Biochemist: The target is a gamma-glutamylcyclotransferase family protein from Nocardiopsis rhodophaea.

Target sequence: MVLPPPRGGGASIDVARGPKAGDALFSYGTLMFPEIRIALLGRTVRCRPAAVCGWRAAALKGRPYPGLVAAADATTEGVVILGLSGLDWKTIDRFEGPEYLCRLLDLAGGGTAWAYLWLDPSVVCDDNWDPRRFGRDTLRTYLTAWYEQ

Starting binder: MFTEEQEEALEEFRDFLESYEPGGSLQGFLGTFGLLIQAFGIKSPAAKKIVRKMLGEFFSFVPEEEVDKDDALAFKERAIENFKKLRKVLEEEQ

Modelled complex:
Amino acid sequence: MVLPPPRGGGASIDVARGPKAGDALFSYGTLMFPEIRIALLGRTVRCRPAAVCGWRAAALKGRPYPGLVAAADATTEGVVILGLSGLDWKTIDRFEGPEYLCRLLDLAGGGTAWAYLWLDPSVVCDDNWDPRRFGRDTLRTYLTAWYEQ
Amino acid sequence: MFTEEQEEALEEFRDFLESYEPGGSLQGFLGTFGLLIQAFGIKSPAAKKIVRKMLGEFFSFVPEEEVDKDDALAFKERAIENFKKLRKVLEEEQ
């Protein structure tokens, strides 16, 4: 069993199977941070701790953000984000960009959520992503001051 | 004279901006700009003003319902211009 490969020339699976308003997002990277979600979506949204088995949040060569890749013995902790509108999903998709493939995953505690899987194995590091190297604390302080004003 | 960390952060943010293509990922903007802000600390009112402008323009650009190619290129041009202004302010503050 293998994941469907990326296709060259057709985008129907990427376009036709995308998330809809009300669908849950599993975030393991930059969108785990509430200050980034608030700045991106313009409001606080509900979230809960969650995990996915069989995946790891890998560090990526030359990128300050992670990629979720298959890893049979790994479990990645993150958050499930709820209450997303159709516009929110378009915004998130533009923020994540074309290097990811959005797919529905089973959550460790039951249920499902959409997640952004990393496509290009050539830049995947052996190490998992360390959010301290993203500059999050500095951004949080600045973004908090921004939207409280 | 900037520290090695500061020079690396400037180079990485510049490289992201210069390589950005319409429709490309925008996470790199936030990540490399965040590291740049962290490396310098951004203390002066002049530098803070430019940083606020650049973040505001970024978060106004990302959620647009449709990413027009011309709008994406205009965002890139403004971001590069503001980065040059920010770098000049940071140099003058040394």

Structural biologist: All structures and binding effects here are predicted; none are measured.

Biochemist: What does F59D do to the starting design, our template?

Structural biologist: It makes binding far less likely, by the model. Phe59, in binder helix 3, rests against the target's Ala39, Leu40 and Leu143, whereas with aspartate no reliable complex emerges. Replacing a large ring with a short, charged group probably leaves that hydrophobic patch poorly covered.

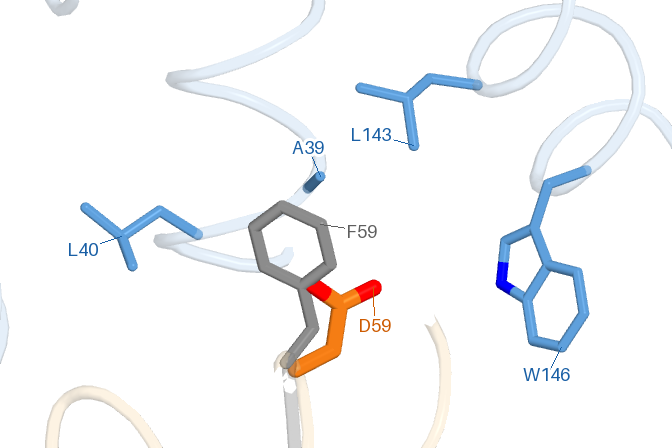
F59D overlaid on the template's pose, with the old side chain gray, the new one orange, and target Ala39, Leu40, Leu143 and Trp146 blue. Here and below, any dashes link polar atoms that lie close in one sampled model; the text follows the consensus of the predictions, so the two can differ.

Biochemist: What about Q27I, in helix 2?

Structural biologist: The model rates this candidate much less likely to bind. The binder's Gln27 hydrogen-bonds to target Thr30, Glu96 and Tyr100, lies against Tyr65, Phe95 and Glu96, and pairs its backbone with that of Phe95. Isoleucine's side chain cannot form hydrogen bonds, which may be why the binder's placement becomes uncertain.

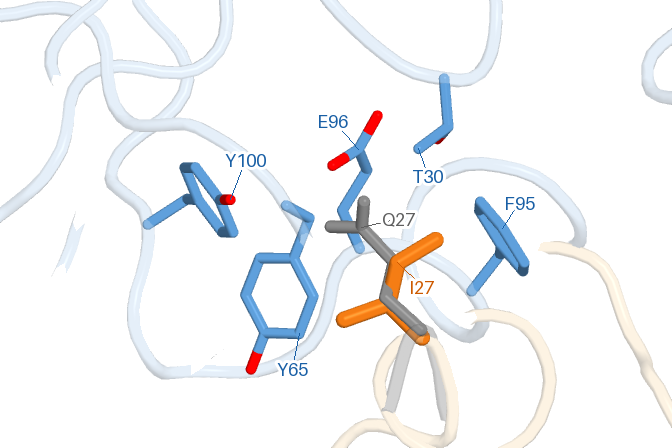
Q27I overlaid on the template's pose, with target Thr30, Tyr65, Phe95, Glu96 and Tyr100.

Biochemist: And L35A, in the same helix?

Structural biologist: Binding is about as likely as before, by the model, so the template stays. The binder's Leu35 contacts target Phe134, while alanine only grazes target Gly135. Binder Ile37 also picks up target Leu139. The leucine's bulk seems dispensable.

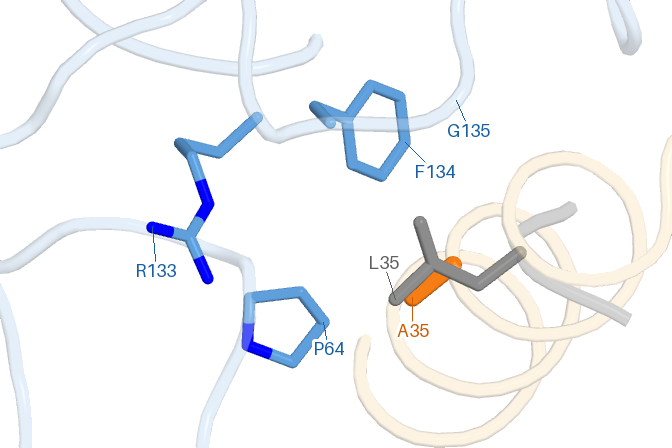
L35A with target Pro64, Arg133, Phe134 and Gly135.

Biochemist: How does V51P fare?

Structural biologist: Its predicted chance of binding falls sharply. The binder's Val51 sits against target Tyr142, and the proline candidate has no dependable bound arrangement. Proline lacks the backbone amide hydrogen that helices rely on, so it may distort helix 3.

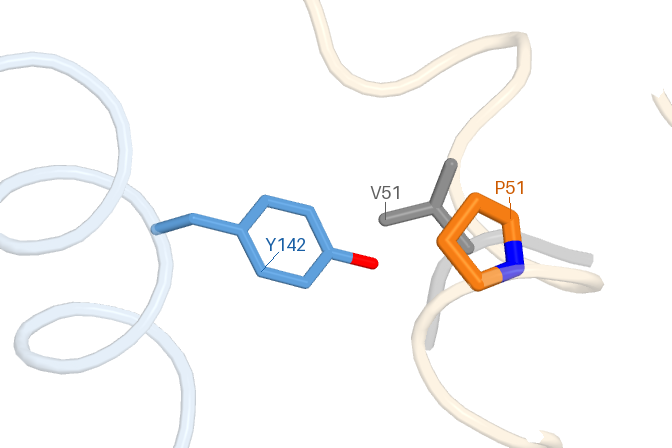
V51P overlaid on the template's pose, beside target Tyr142.

Biochemist: What happens with Q27V?

Structural biologist: This candidate is far less likely to bind, by the model, and cannot be placed with confidence. Like isoleucine, valine is branched and nonpolar, so it presumably cannot replace glutamine's hydrogen bonds to target Thr30, Glu96 and Tyr100.

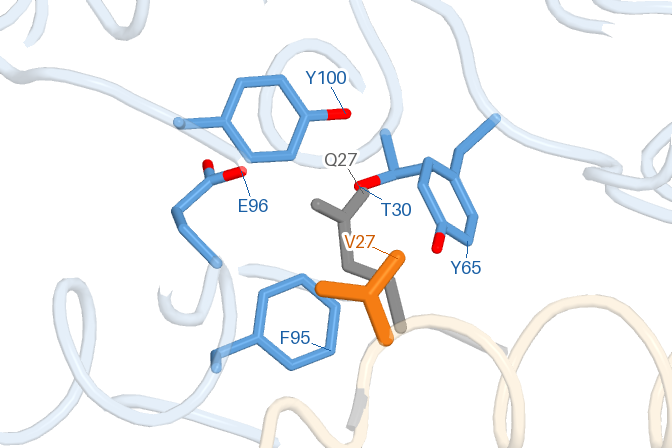
Q27V overlaid on the template's pose, with target Thr30, Tyr65, Phe95, Glu96 and Tyr100.

Biochemist: And V62K, in helix 3?

Structural biologist: Binding becomes much less likely in the model. The binder's Val62 nestles against target Leu40 and Phe95; with lysine there is no convincing complex. A long, charged side chain is probably hard to accommodate beside those nonpolar groups.

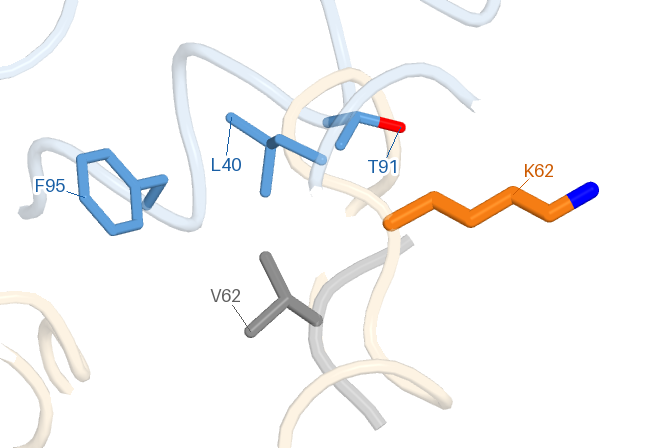
V62K overlaid on the template's pose, with target Leu40, Thr91 and Phe95.

Biochemist: What does E64K do, in the loop after that helix?

Structural biologist: This candidate is more likely to bind, by the model, and becomes the template. Both glutamate and lysine make a backbone hydrogen bond to target Arg94, and binder Leu26 now packs against that arginine too. Reversing the charge may shift how the loop settles, but the unchanged local bond does not explain the gain.

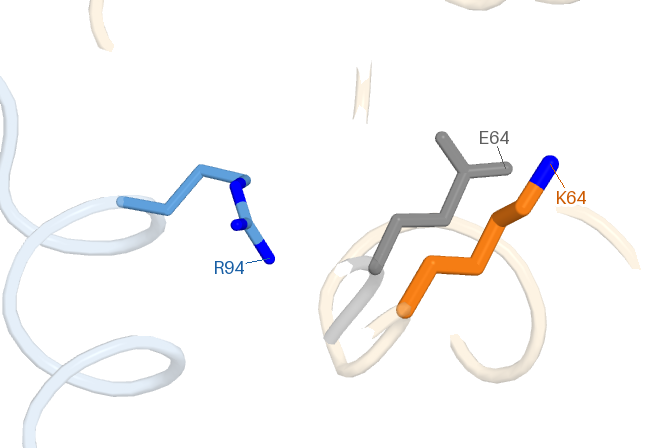
E64K beside target Arg94.

Biochemist: What about E65Q, next door?

Structural biologist: The modelled likelihood of binding is essentially unchanged, and the change is not kept. In the current template, binder Glu65 lies against target Leu87, and glutamine does the same. That contact apparently needs no charge.

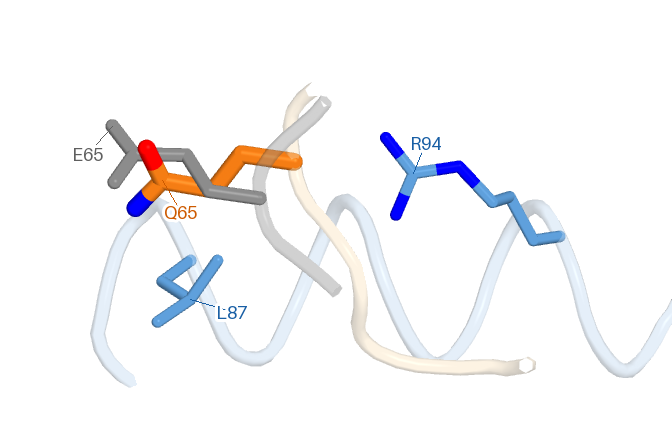
E65Q with target Leu87 and Arg94.

Biochemist: How does G31A turn out, in helix 2?

Structural biologist: By the model, it is far less likely to bind. The binder's Gly31 just brushes target Pro64 and Phe134, and alanine leaves the complex uncertain. Those light contacts may mark a close approach with no room for even a methyl group.

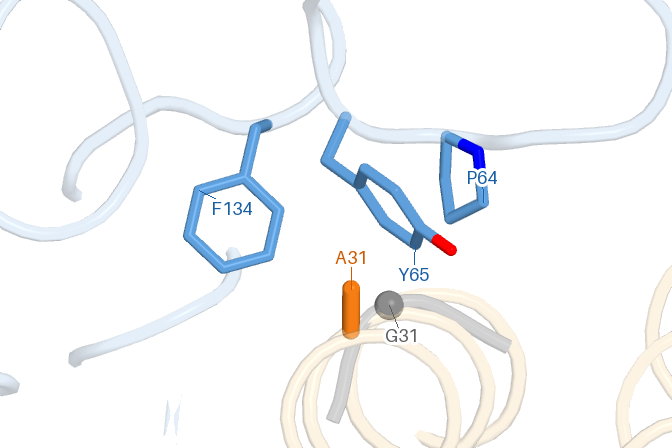
G31A with target Pro64, Tyr65 and Phe134.

Biochemist: And F59V?

Structural biologist: The predicted chance of binding drops steeply. In this template, binder Phe59 reaches target Ala39, Leu40, Leu143 and Trp146, while valine yields no trustworthy placement. Valine is hydrophobic but probably too short to span the patch.

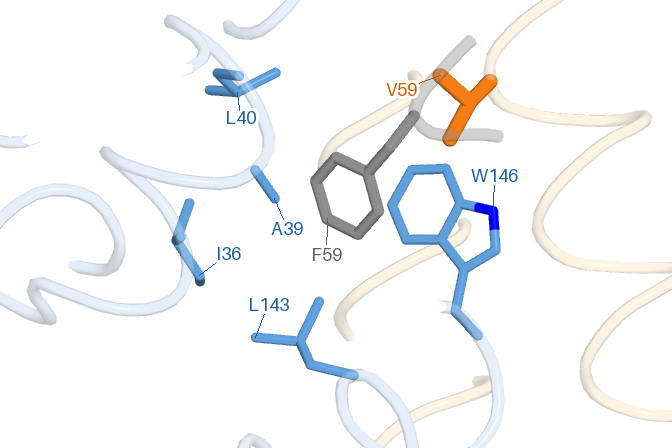
F59V with target Ile36, Ala39, Leu40, Leu143 and Trp146.

Biochemist: What comes of F58Y?

Structural biologist: A candidate much less likely to bind, according to the model. Phe58, in binder helix 3, meets target Phe95, and with tyrosine no bound position is well defined. The added hydroxyl may crowd the site or be buried without a partner.

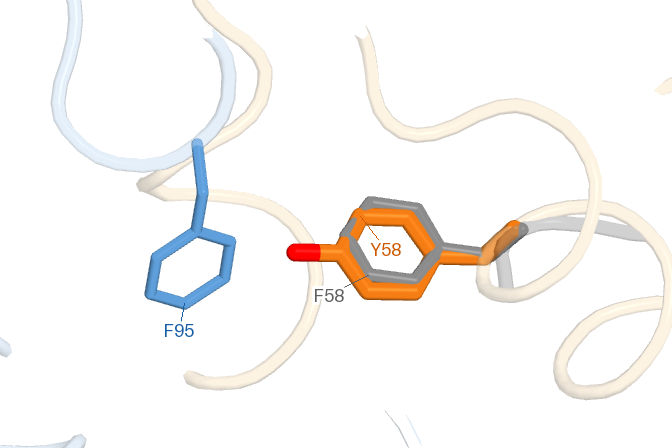
F58Y overlaid on the template's pose, beside target Phe95.

Biochemist: What about P63A, at the end of helix 3?

Structural biologist: The model finds binding more likely, so P63A joins E64K in the template. The binder's Pro63 leans on target Thr91, whereas alanine only skims the target's Leu40, Leu87, Thr91 and Arg94. Elsewhere, binder Glu66 gains a salt bridge to target Lys90, and binder Leu30 loses contact with target Leu139. Removing proline's rigid ring may let the following loop form that charge pair.

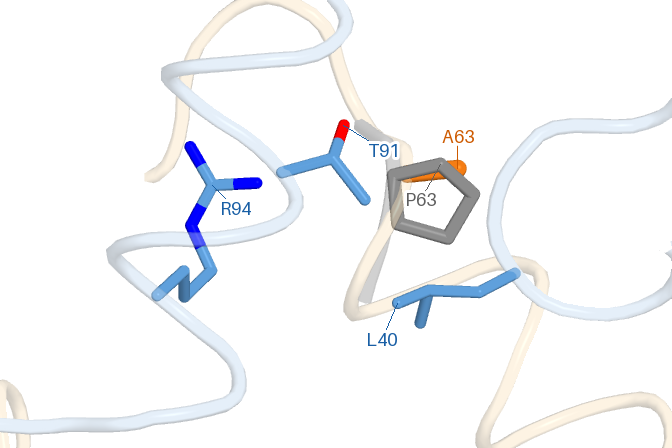
P63A with target Leu40, Thr91 and Arg94.

Biochemist: And F61L, in the same helix?

Structural biologist: It is far less likely to bind, by the model. Both side chains make only glancing contact with target Arg94. Binder Val62 gains contact with target Thr91, while binder Arg52 loses target Tyr142. These shifts hardly explain so large a drop; perhaps the ring supports the binder's own fold.

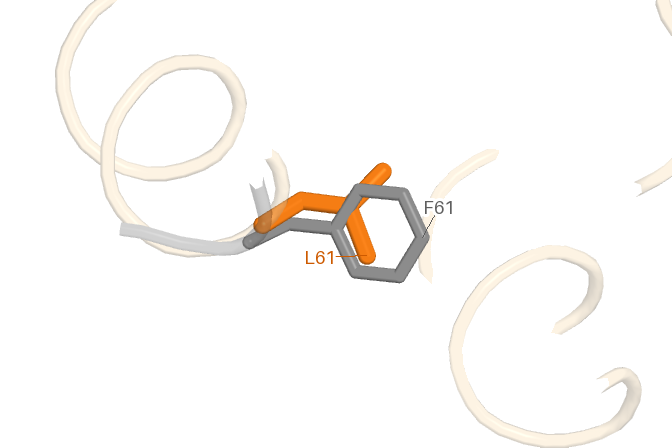
F61L, with no target residue close enough to be drawn.

Biochemist: How does L26F fare, in helix 2?

Structural biologist: Predicted binding becomes much less likely. The binder's Leu26 rests on target Arg94 and shares a backbone hydrogen bond with target Phe95. Phenylalanine keeps both and adds packing against Phe95, so the contacts do not account for the result. The larger, stiffer group may fit awkwardly.

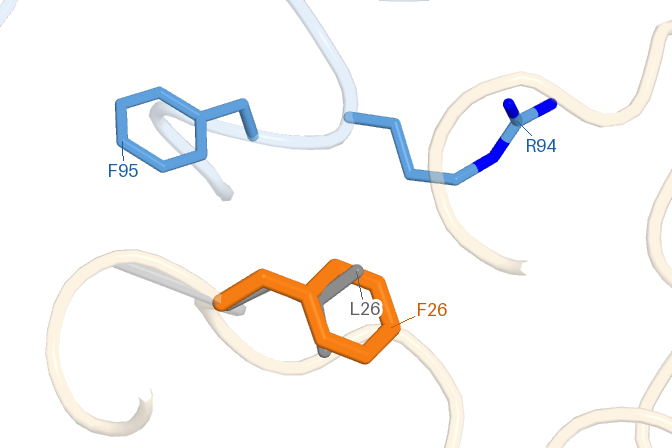
L26F with target Arg94 and Phe95.

Biochemist: And L26V?

Structural biologist: That candidate is less likely to bind than the template, by the model. Valine touches target Phe95 but gives up the backbone bond to it and the packing against target Arg94. Binder Gln27 also loses its hydrogen bond to target Tyr100. Leucine's shape seems to suit this spot better than either the larger or the smaller replacement.

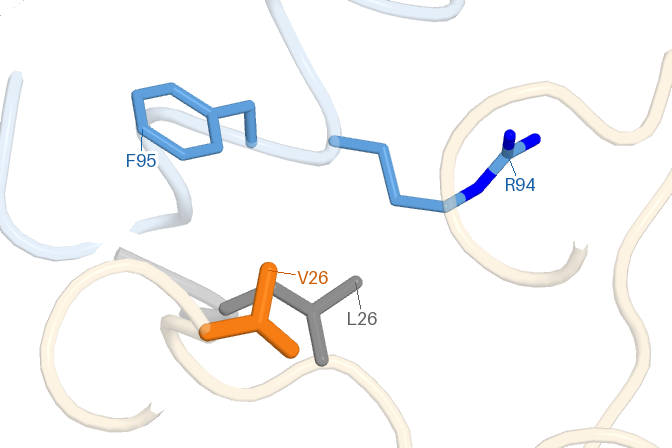
L26V with target Arg94 and Phe95.

Biochemist: What does F59L do?

Structural biologist: It lowers the modelled likelihood of binding. Leucine keeps target Ala39 and touches Trp146, but loses the target's Leu40 and Leu143, while binder Leu30 comes away from target Phe134. It seems to cover the patch better than valine or aspartate, though less fully than phenylalanine.

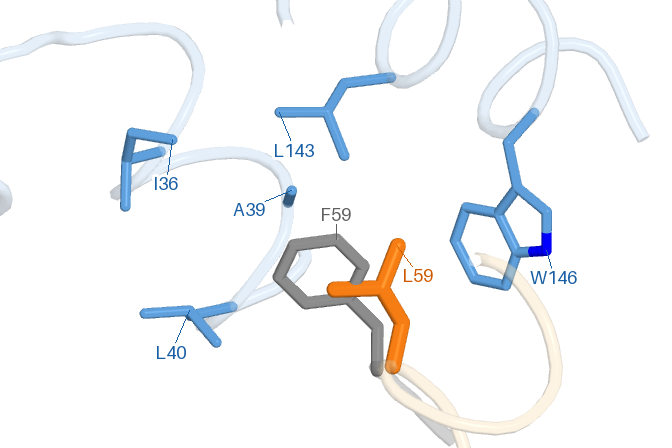
F59L with target Ile36, Ala39, Leu40, Leu143 and Trp146.

Biochemist: What about Q27R?

Structural biologist: Binding is less likely, by the model. Arginine retains glutamine's packing, the backbone bond to target Phe95 and the hydrogen bond to target Tyr100, which it now also lies against. It forms a salt bridge with target Glu96 but loses the bond to target Thr30. Unlike isoleucine and valine, it can serve part of this polar site, yet glutamine appears to fit the whole network.

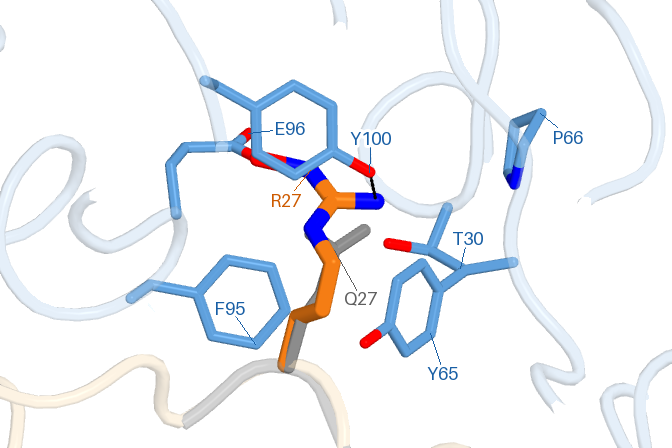
Q27R with target Thr30, Tyr65, Pro66, Phe95, Glu96 and Tyr100.

Biochemist: How does E77K turn out, in helix 4?

Structural biologist: The model makes it more likely to bind, and it is carried into the template. Neither residue has a lasting contact with the target, although binder Gln38 now meets target Thr138. The effect is presumably indirect, through overall charge or the binder's fold; the contacts do not settle it.

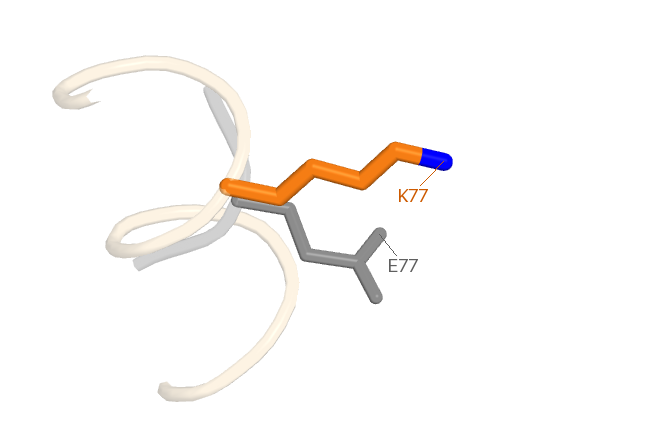
E77K, with no target residue close enough to be drawn.

Biochemist: Which design is best overall?

Structural biologist: The one carrying P63A, E64K and E77K. By the model, it is far more likely to bind than the starting design, and its interface is confidently predicted.

Final binder: MFTEEQEEALEEFRDFLESYEPGGSLQGFLGTFGLLIQAFGIKSPAAKKIVRKMLGEFFSFVAKEEVDKDDALAFKKRAIENFKKLRKVLEEEQ

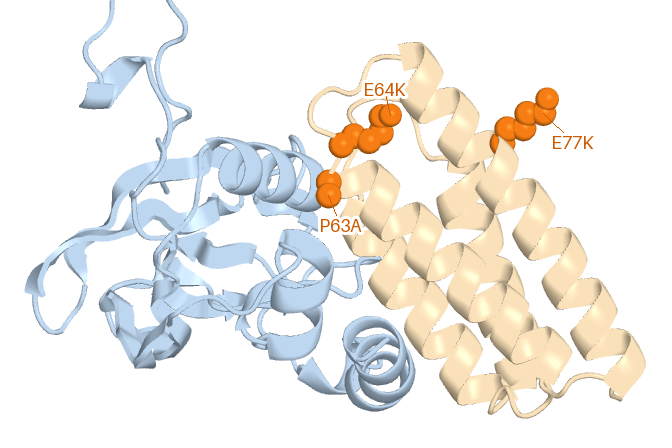
The final complex, with the target pale blue, the binder pale orange, and the side chains changed by P63A, E64K and E77K as orange spheres.

Biochemist: So what does this target want from a binder?

Structural biologist: The predictions favor a polar anchor alongside closely fitted hydrophobic side chains. On binder helix 2, that means Gln27 bonding to target Thr30, Glu96 and Tyr100, leucine at 26 against target Arg94, and glycine at 31. On helix 3, they favor Phe59 across target Ala39, Leu40 and Leu143, Phe58 against target Phe95, and nonpolar Val62 beside target Leu40 and Phe95. Binder Val51 and Leu55 help cover target Tyr142, and binder Leu30 meets target Ile36, Phe95 and Phe134, though no candidate varies those two leucines.

The predicted gains lie outside that core, with alanine at binder position 63 and lysines at 64 and 77, while positions 35 and 65 tolerate the changes tried. The predictions argue against charge at 59 or 62, smaller side chains at 59, replacing glutamine at 27, extra bulk at 26, 31 or 58, valine at 26, and proline at 51. They also favor keeping binder Phe61, even though it scarcely reaches the target.